# Designing a minibinder against MetE

The target is the cobalamin-independent methionine synthase MetE C-terminal/archaeal domain-containing protein from Actinomycetes.

Target sequence, possibly a single domain: MSEKRRERPWGPAAASGIGSMPGTDAREAARTVLGSLDAPEHLPHLPELPARGPGADMLGRTAGLLAELYVQLEPSGWRIADRPGRDTRRARSWLGEDLDALEEFTQGYGQQDPARAGLKVSVVGPWTLAAGLQRRSGEAMLGDPGACRDLAASLAEGLAAHLAEVRKRVPDARIVLQLDEPSLTSVLTGSVRTASGYRTYPAVDRAVVEGTLRELIGAHDGPVVVHSCAPRVPVALLRRAGAAGISLDLALLTEREEEPVAEALEAGVALFAGVVPTVEPETGALSDPAGSVGGVRSLWRRLGLSPGLLAESVVVTPACGLAGASPAYAREALRRSVRAARSLADNPT

Starting binder sequence: SREELARRIAEALRRFRHRDRPPKDVAFAAYPGGWLNLAVRIGGQVYIVYINDDGEPYITPEHHSYDHRPEVIERLKRLIRRILRS

Folding the sequences together gives this model.
Amino acid sequence: MSEKRRERPWGPAAASGIGSMPGTDAREAARTVLGSLDAPEHLPHLPELPARGPGADMLGRTAGLLAELYVQLEPSGWRIADRPGRDTRRARSWLGEDLDALEEFTQGYGQQDPARAGLKVSVVGPWTLAAGLQRRSGEAMLGDPGACRDLAASLAEGLAAHLAEVRKRVPDARIVLQLDEPSLTSVLTGSVRTASGYRTYPAVDRAVVEGTLRELIGAHDGPVVVHSCAPRVPVALLRRAGAAGISLDLALLTEREEEPVAEALEAGVALFAGVVPTVEPETGALSDPAGSVGGVRSLWRRLGLSPGLLAESVVVTPACGLAGASPAYAREALRRSVRAARSLADNPT
Amino acid sequence: SREELARRIAEALRRFRHRDRPPKDVAFAAYPGGWLNLAVRIGGQVYIVYINDDGEPYITPEHHSYDHRPEVIERLKRLIRRILRS
Repeated sequence: MSEKRRERPWGPAAASGIGSMPGTDAREAARTVLGSLDAPEHLPHLPELPARGPGADMLGRTAGLLAELYVQLEPSGWRIADRPGRDTRRARSWLGEDLDALEEFTQGYGQQDPARAGLKVSVVGPWTLAAGLQRRSGEAMLGDPGACRDLAASLAEGLAAHLAEVRKRVPDARIVLQLDEPSLTSVLTGSVRTASGYRTYPAVDRAVVEGTLRELIGAHDGPVVVHSCAPRVPVALLRRAGAAGISLDLALLTEREEEPVAEALEAGVALFAGVVPTVEPETGALSDPAGSVGGVRSLWRRLGLSPGLLAESVVVTPACGLAGASPAYAREALRRSVRAARSLADNPT
Repeated sequence: SREELARRIAEALRRFRHRDRPPKDVAFAAYPGGWLNLAVRIGGQVYIVYINDDGEPYITPEHHSYDHRPEVIERLKRLIRRILRS
């Protein structure tokens, strides 16, 4: 299947979350994620809690990790600052609380099955970060190729330090890095708006986008999953960049992406199939877990792939993050992902 | 108080319309250090809303796409500012 260095610390019949959880309590979030995804085949993750405030949001949380770059929240968004200030310190402090909670709920993790002791850790990828963080002018870093290179280098260094701290806290875990890139397609198509909103930044060359991702992915000693729950995920580019998994909202997949998905699966790239709704439907009309993965089975048939490979190739997840859900439903969404993953293994056709 | 302000914003958000539909699943949390924080689902996108002590809202999509819809964000900001002035 994969080379030893790319062996999966999950599966077959695996489930995972995306990252964000509702509420402000890091211990409750860790309890929920680690408790719901507690069997060896599943891939638990470090929770994110954006409801806590600025610095716990997607962009601010990762910006707090940057080496030699600091951020400050302005009315228009996150902006680069000369020195670490209150906003940077707050982001780092909340991340420390998350790691404390993670350590508490991972005591003894991986001792019974070291090969399946996966732990997924998420940060924002360099291109979404470039699209979202502002230079001192107020324009996105994306608009300056030099700023993009500096940001990618800063992220690479900060991420290495962050992952080293996770390894120290959970020494038996096999870390799976997730890069969140919801803006990646907009970066590639020149659809990221300027500060005025009336113009867009030029599309970044595909080779530059791929090269930056390949360098960051190659720096991690372990699998890297790239996640986007936006439309038109650039699957072929992510495979070429070295992604071990591609995480997406299956409902947003169109025929355009199907051949790239088949090629990725044939190359040994896992599909993290986002299929469980992120908020409870008003009527309570959730299908049983088998119904949640009907789209996965249909895709598999259309692609002509062996049913026997489905459970080892697919990880079932919620469609996106769970920050907008109730705590009760966030737990249910993870449990439903677990049951749906078993359904794929038991009934691959 | 912050609790009263949060309640007023929640009531107003339940009447907010996007394509004739109100938002679902409004979540509230008090932010340590004085910010009021909300998570709001509108048109399939979750927005995180942070309101500072001066009443200035910062609104960001949670995860879906940063090609957000500025018209939704501006309508939310206007609503929040209106509530804060009343």

Every structure here is modelled, and each gain, loss or tie is a computed estimate rather than a measurement.

## The binder's sheet and adjoining loop

What happens when the starting binder, our first incumbent, takes the changes Y58→P/E62→D? The mutant is predicted to weaken binding sharply. Y58, on the fourth strand, rested against target L73 and G77, while loop residue E62 hydrogen-bonded to target S20 and touched A323. The mutant cannot be placed reliably. Proline may disrupt the strand, and aspartate may be too short to reach the serine.

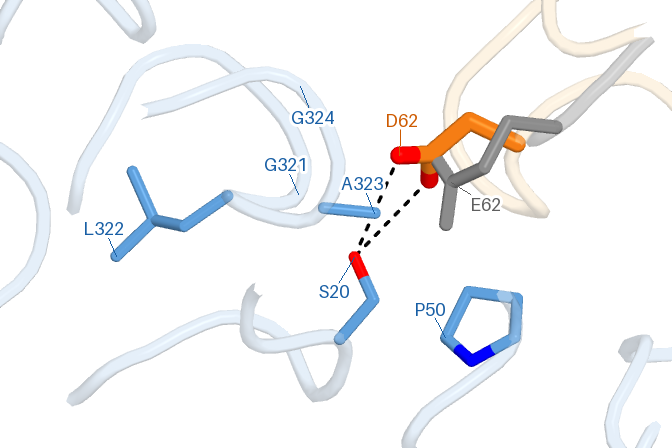
Binder E62→D near target S20 and A323, with the old side chain gray, the new one orange and target residues blue. Only one of the repeated predictions is pictured each time, with dashes for its possible hydrogen bonds; only those that persist from model to model count as bonds in the text.

How does Y58→M/Y66→R/P70→I fare? It is predicted to weaken binding. Methionine keeps the contact with target L73 but loses G77, perhaps because a flexible chain covers that surface less well than a ring. In the loop, arginine gives up Y66's faint touch on target P182. Isoleucine, in the second helix, meets target R193 as proline did.

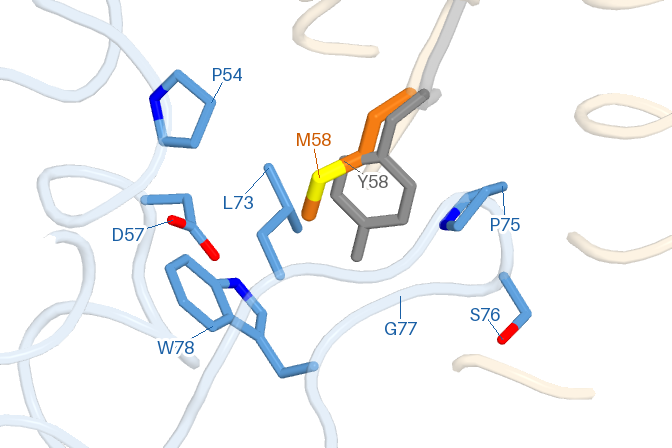
Binder Y58→M beside target L73 and G77.

What about Y50→L/E62→I/P70→A? These changes are predicted to weaken binding greatly, and no dependable placement emerges. Y50, on the third strand, hydrogen-bonded to the backbone of target P50 and G53 and lay against G53, P54 and D57. Leucine has no hydroxyl for such bonds, and isoleucine cannot replace E62's bond to target S20. Either loss could matter, as could trimming P70 beside target R193.

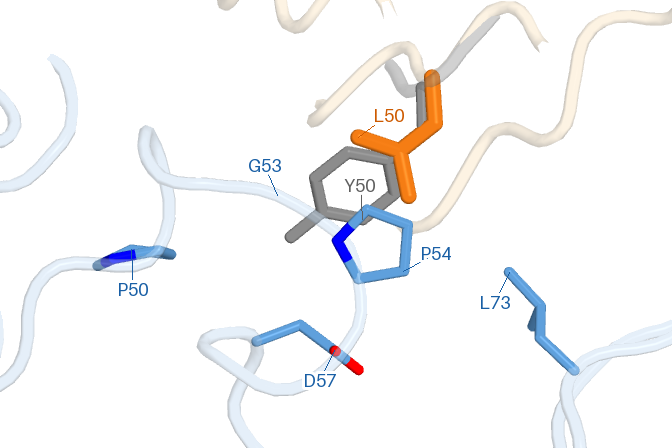
Binder Y50→L, laid onto the earlier design's pose, near target P50, G53, P54 and D57.

Where does Y31→V/I48→D leave us? With a mutant predicted to weaken binding. On the first strand, neither tyrosine nor valine at 31 makes lasting contact. On the third, aspartate only grazes target P50, as isoleucine did, but binder Y50 loses its bond to the target's G53 backbone. A charge beside a nonpolar proline ring may be the cost.

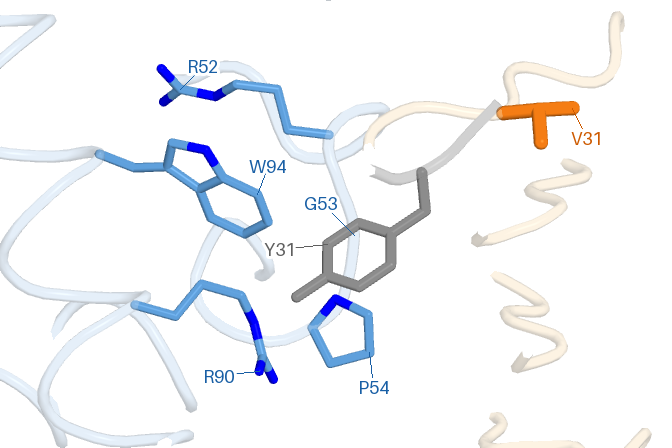
Binder Y31→V near target R52 and W94.

## The binder's loop around position 63

What follows from two loop changes, H63→S/Y66→D? Together they are predicted to weaken binding. H63 nestled among target M58, D180, C229 and C320, whereas the smaller serine only brushes M58, P182, C229 and C320. Aspartate at 66 skims target P182, A230 and P231. A less well filled pocket is a plausible explanation.

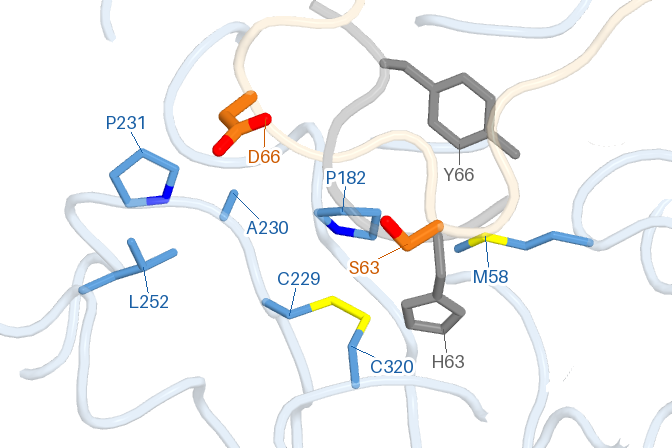
Binder H63→S/Y66→D near target M58, P182, C229 and C320.

And with a different pairing, Y58→F/H63→S? Binding is predicted to stay about the same, and the incumbent remains. Phenylalanine retains target L73 and G77 and adds W78. Serine keeps only target M58, and binder Y50 loses its bond to target G53. The added aromatic contact might offset these losses, or H63 may matter less than its snug fit suggests.

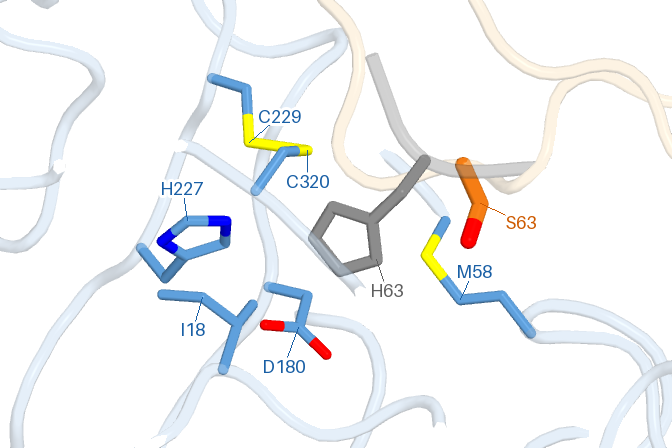
Binder H63→S among target M58, D180, C229 and C320.

## Across the binder's strands

What does A39→S/E56→D/Y58→E do? It is predicted to weaken binding. Serine, on the second strand, trades alanine's light touch on target A323 for a bond to the G324 backbone, but the acids at 56 and 58 lose hold of the target. The binder shifts, shedding backbone bonds from its N37 to target A51 and from its Y50 to target P50 and G53. Glutamate probably suits the nonpolar patch at target L73 poorly.

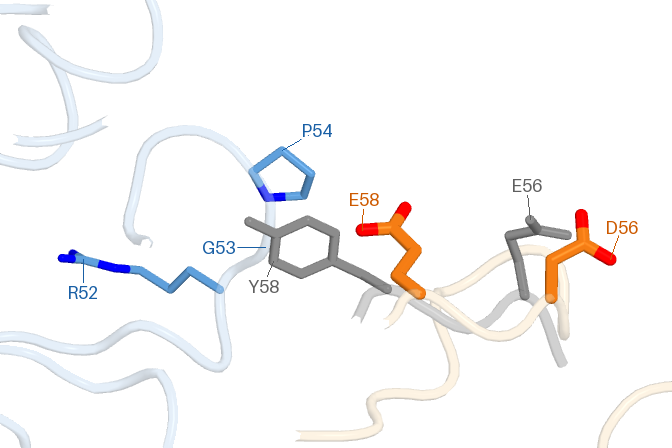
Binder Y58→E/E56→D near target R52, G53 and P54, with the old binder laid onto the new pose.

Does Y31→S/H64→F/H68→D make a difference? It is predicted to leave binding essentially unchanged, so it is not kept. Position 31 and helix position 68 stay clear of the target. In the loop, phenylalanine grazes target P182, as histidine did, and also C229. Binder N37 and Y50 lose bonds to target R52 and G53 respectively, so not every lost hydrogen bond carries a visible cost.

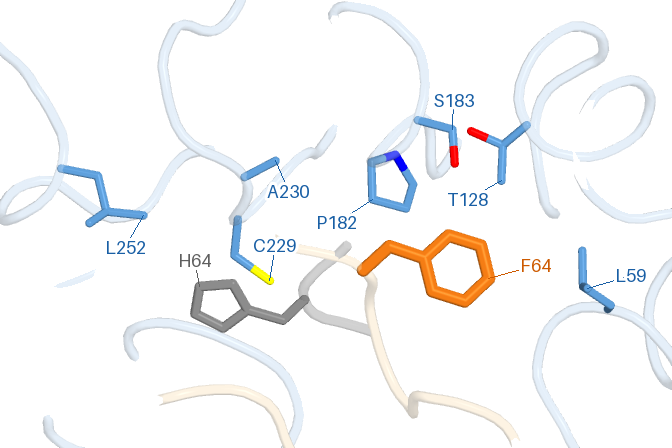
Binder H64→F near target P182 and C229.

How about R41→L/Y58→W/Y66→I? Predicted binding is about level, and the incumbent stays. Leucine, on the second strand, forfeits R41's hydrogen bond to target T278 and most of its contact with V279. Tryptophan lies against target P54, D57 and L73, and isoleucine reaches P231, while binder P70 leaves target R193. The new packing may balance the losses.

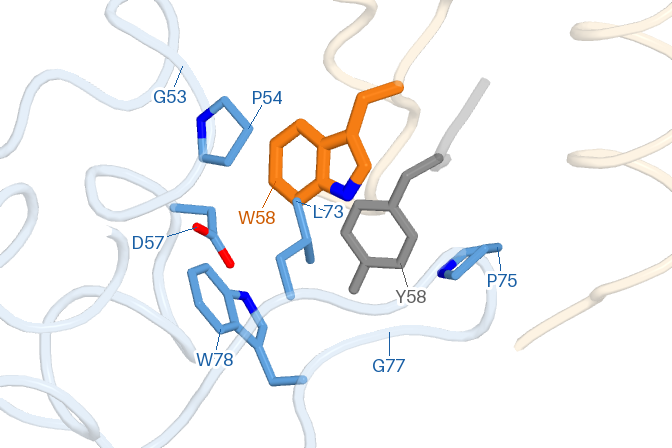
Binder Y58→W beside target P54, D57 and L73.

What should we expect from A29→G/E62→L/Y66→F? This mutant is predicted to weaken binding severely, and its position on the target is uncertain. A29, on the first strand, and Y66 had only marginal contact with target A51 and P182 respectively. That casts suspicion on losing E62's bond to target S20, though glycine could also loosen the strand.

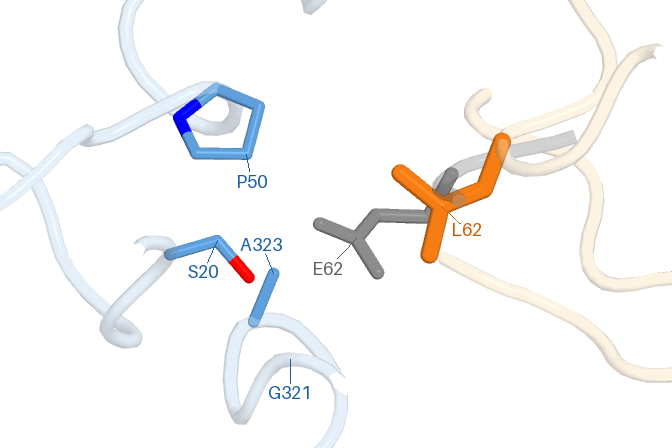
Binder E62→L near target S20 and A323.

What comes of A39→V/P70→Q? The pair is predicted to strengthen binding and becomes the incumbent. Where alanine scarcely reached target A323, valine settles against A51, offering a branched, nonpolar side chain well suited to a strand. Glutamine preserves the contact with target R193 and adds a hydrogen bond that proline could not make. Either change may be responsible.

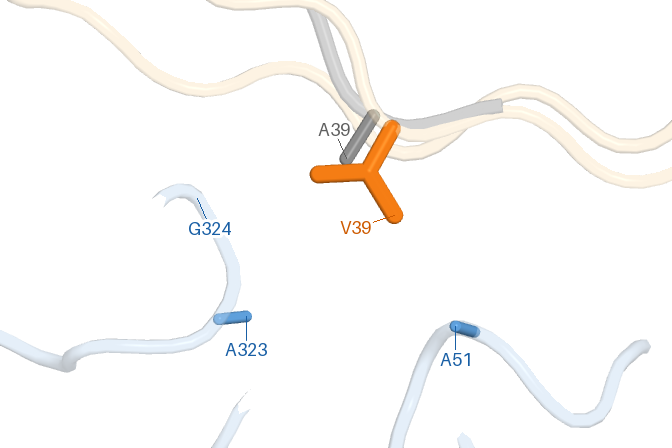
Binder A39→V near target A51, A323 and G324.

With those in place, what does Y31→L/H64→A/Y66→D do? It is predicted to strengthen binding further, and all three changes carry forward. Leucine meets target R52 and W94, which tyrosine, valine and serine did not. Alanine gives up H64's contact with target C229, and aspartate loses Y66's slight touch on L59. Binder R41 gains bonds to target T278 and binder S65 meets target S183, although Q70's bond to target R193 disappears. Leucine's fit and a less bulky loop could both help.

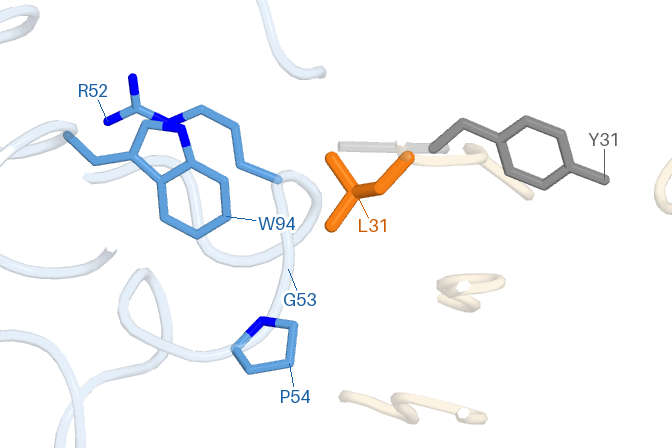
Binder Y31→L beside target R52 and W94.

## The approach to the binder's second helix

What is the effect of S65→Q/E74→F on this incumbent? It is predicted to weaken binding substantially. Glutamine swaps serine's close fit against target S183 for glancing contacts. Phenylalanine, in the second helix, reaches target S196, G197 and Y198, where glutamate made no steady contact. Meanwhile binder V39 leaves target A51 and R41 loses its bonds to target T278, suggesting that the new contacts come at the sheet's expense.

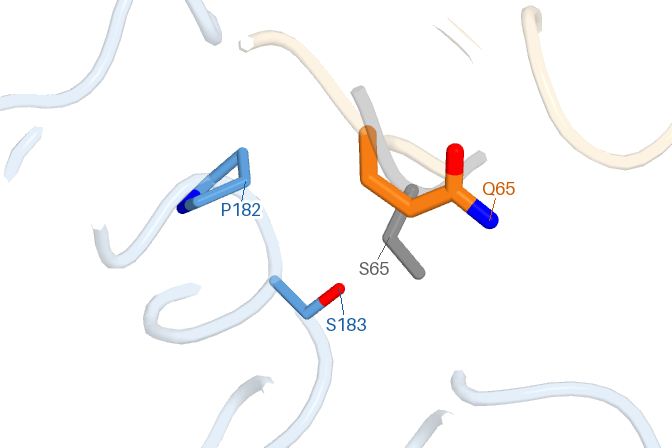
Binder S65→Q beside target P182 and S183.

And S65→Q/D67→E/E74→F? This too is predicted to weaken binding, though less severely. D67 held target R193 through a salt bridge and a backbone hydrogen bond; the longer glutamate instead bonds to S191 and pairs with R232. Glutamine meets target P182 and S183, and phenylalanine meets G197 and Y198. Despite gains elsewhere, binder N37 loses its bonds to target A51 and R52, and V39 again lifts away, which may outweigh them.

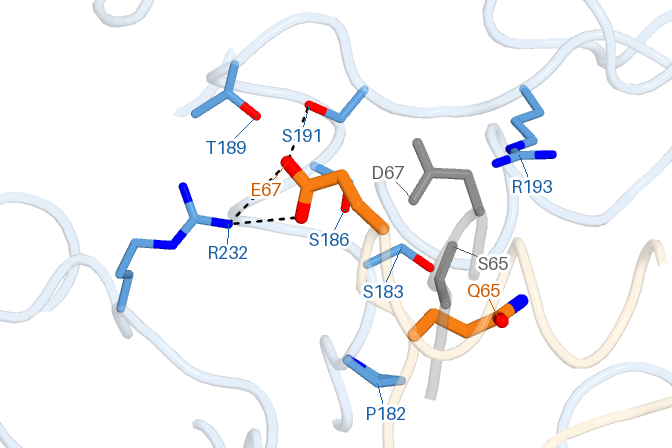
Binder S65→Q/D67→E near target S183, S191, R193 and R232.

How does Y58→F/E74→F compare with the incumbent? It is predicted to weaken binding. Phenylalanine at 58 covers target L73, G77 and W78 just as tyrosine does, and position 74 stays out of contact, so the local picture explains little. Farther away, binder R41 loses its bonds to target T278, and binder E62 comes close to the like-charged target E48.

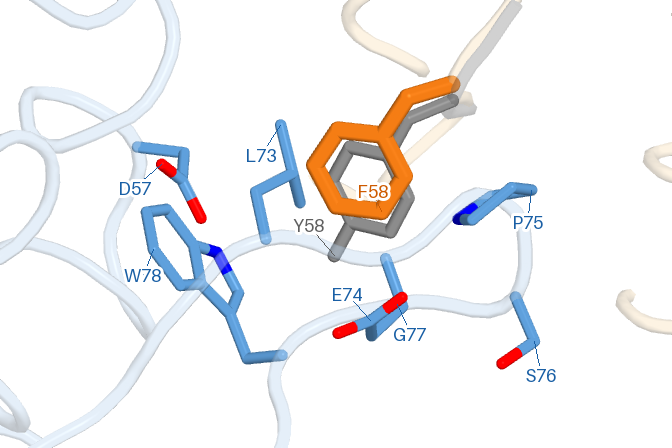
Binder Y58→F beside target L73, G77 and W78.

## The binder's central strands and position 62

What happens with R41→K/V46→L/E56→N? The changes are predicted to weaken binding drastically, leaving no trustworthy arrangement of the complex. R41 bonded to both the side chain and backbone of target T278, V46 sat against target G324, and E56 against target P75. Leucine at 46 may crowd the glycine. Lysine has fewer bonding options than arginine, but the earlier tolerance of R41→L cautions against blaming it alone.

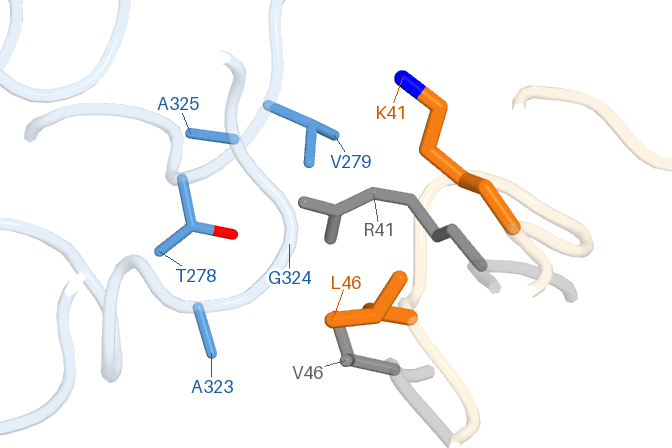
Binder R41→K/V46→L near target T278, V279 and G324.

What does E56→M/E62→G bring? It is predicted to weaken binding by a wide margin. Methionine keeps the contact with target P75, but glycine loses the bond to S20. The binder shifts and its Y58 gains a bond to target D57, while its N37, V39 and R41 lose contacts with target R52, A51 and T278 respectively. E62 may help hold the whole interface in register.

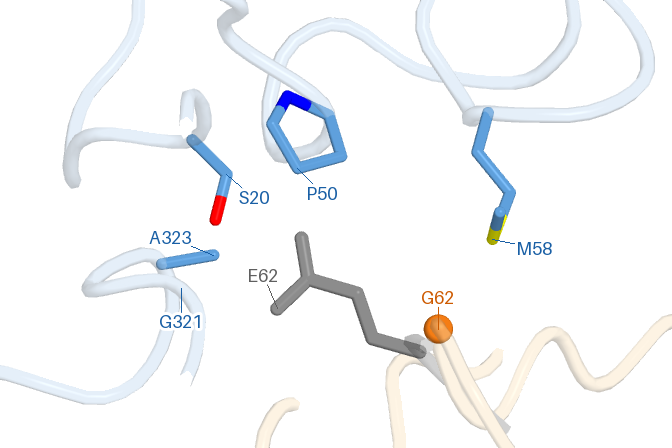
Binder E62→G near target S20 and A323.

## What the target asks of a binder

The best design carries Y31→L/A39→V/H64→A/Y66→D/P70→Q. It has a confidently modelled interface and is predicted to bind far more strongly than the starting binder.

Final binder sequence: SREELARRIAEALRRFRHRDRPPKDVAFAALPGGWLNLVVRIGGQVYIVYINDDGEPYITPEHASDDHRQEVIERLKRLIRRILRS

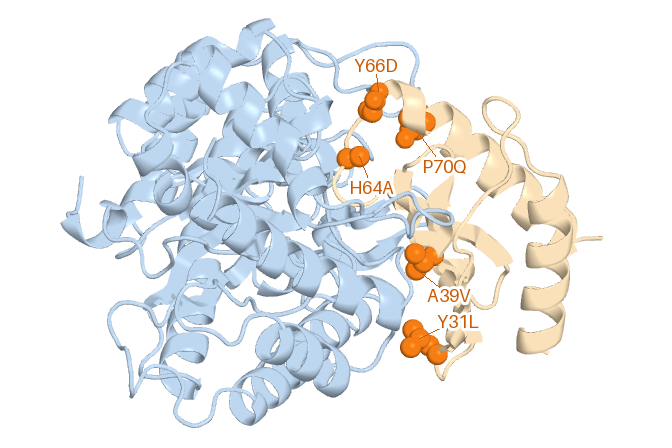
The final complex, with the target pale blue, the binder pale orange and side chains that differ from the start as orange spheres.

The predictions favor a sheet that combines nonpolar fit with hydrogen bonds. Binder L31 meets target R52 and W94, V39 meets A51, V46 meets G324, and I48 meets P50. Binder N37 and Y50 bond to the target backbone around P50 to D57, and R41 bonds to target T278. At binder position 58, an aromatic ring seems best suited to target L73 and its neighbours.

In the binder's loop, they favor glutamate at 62, facing target S20: every mutant that replaces it is predicted to bind far more weakly, though each carries other changes. H63 fills the pocket by target M58 and C320, small S65 fits against target S183, and D67, in the following helix, pairs with target R193.

They disfavor proline, methionine or glutamate at binder position 58, aspartate at 48, glutamine at 65 and phenylalanine at 74, all judged only in combination. Above all, they favor new contacts that leave the sheet seated on the target.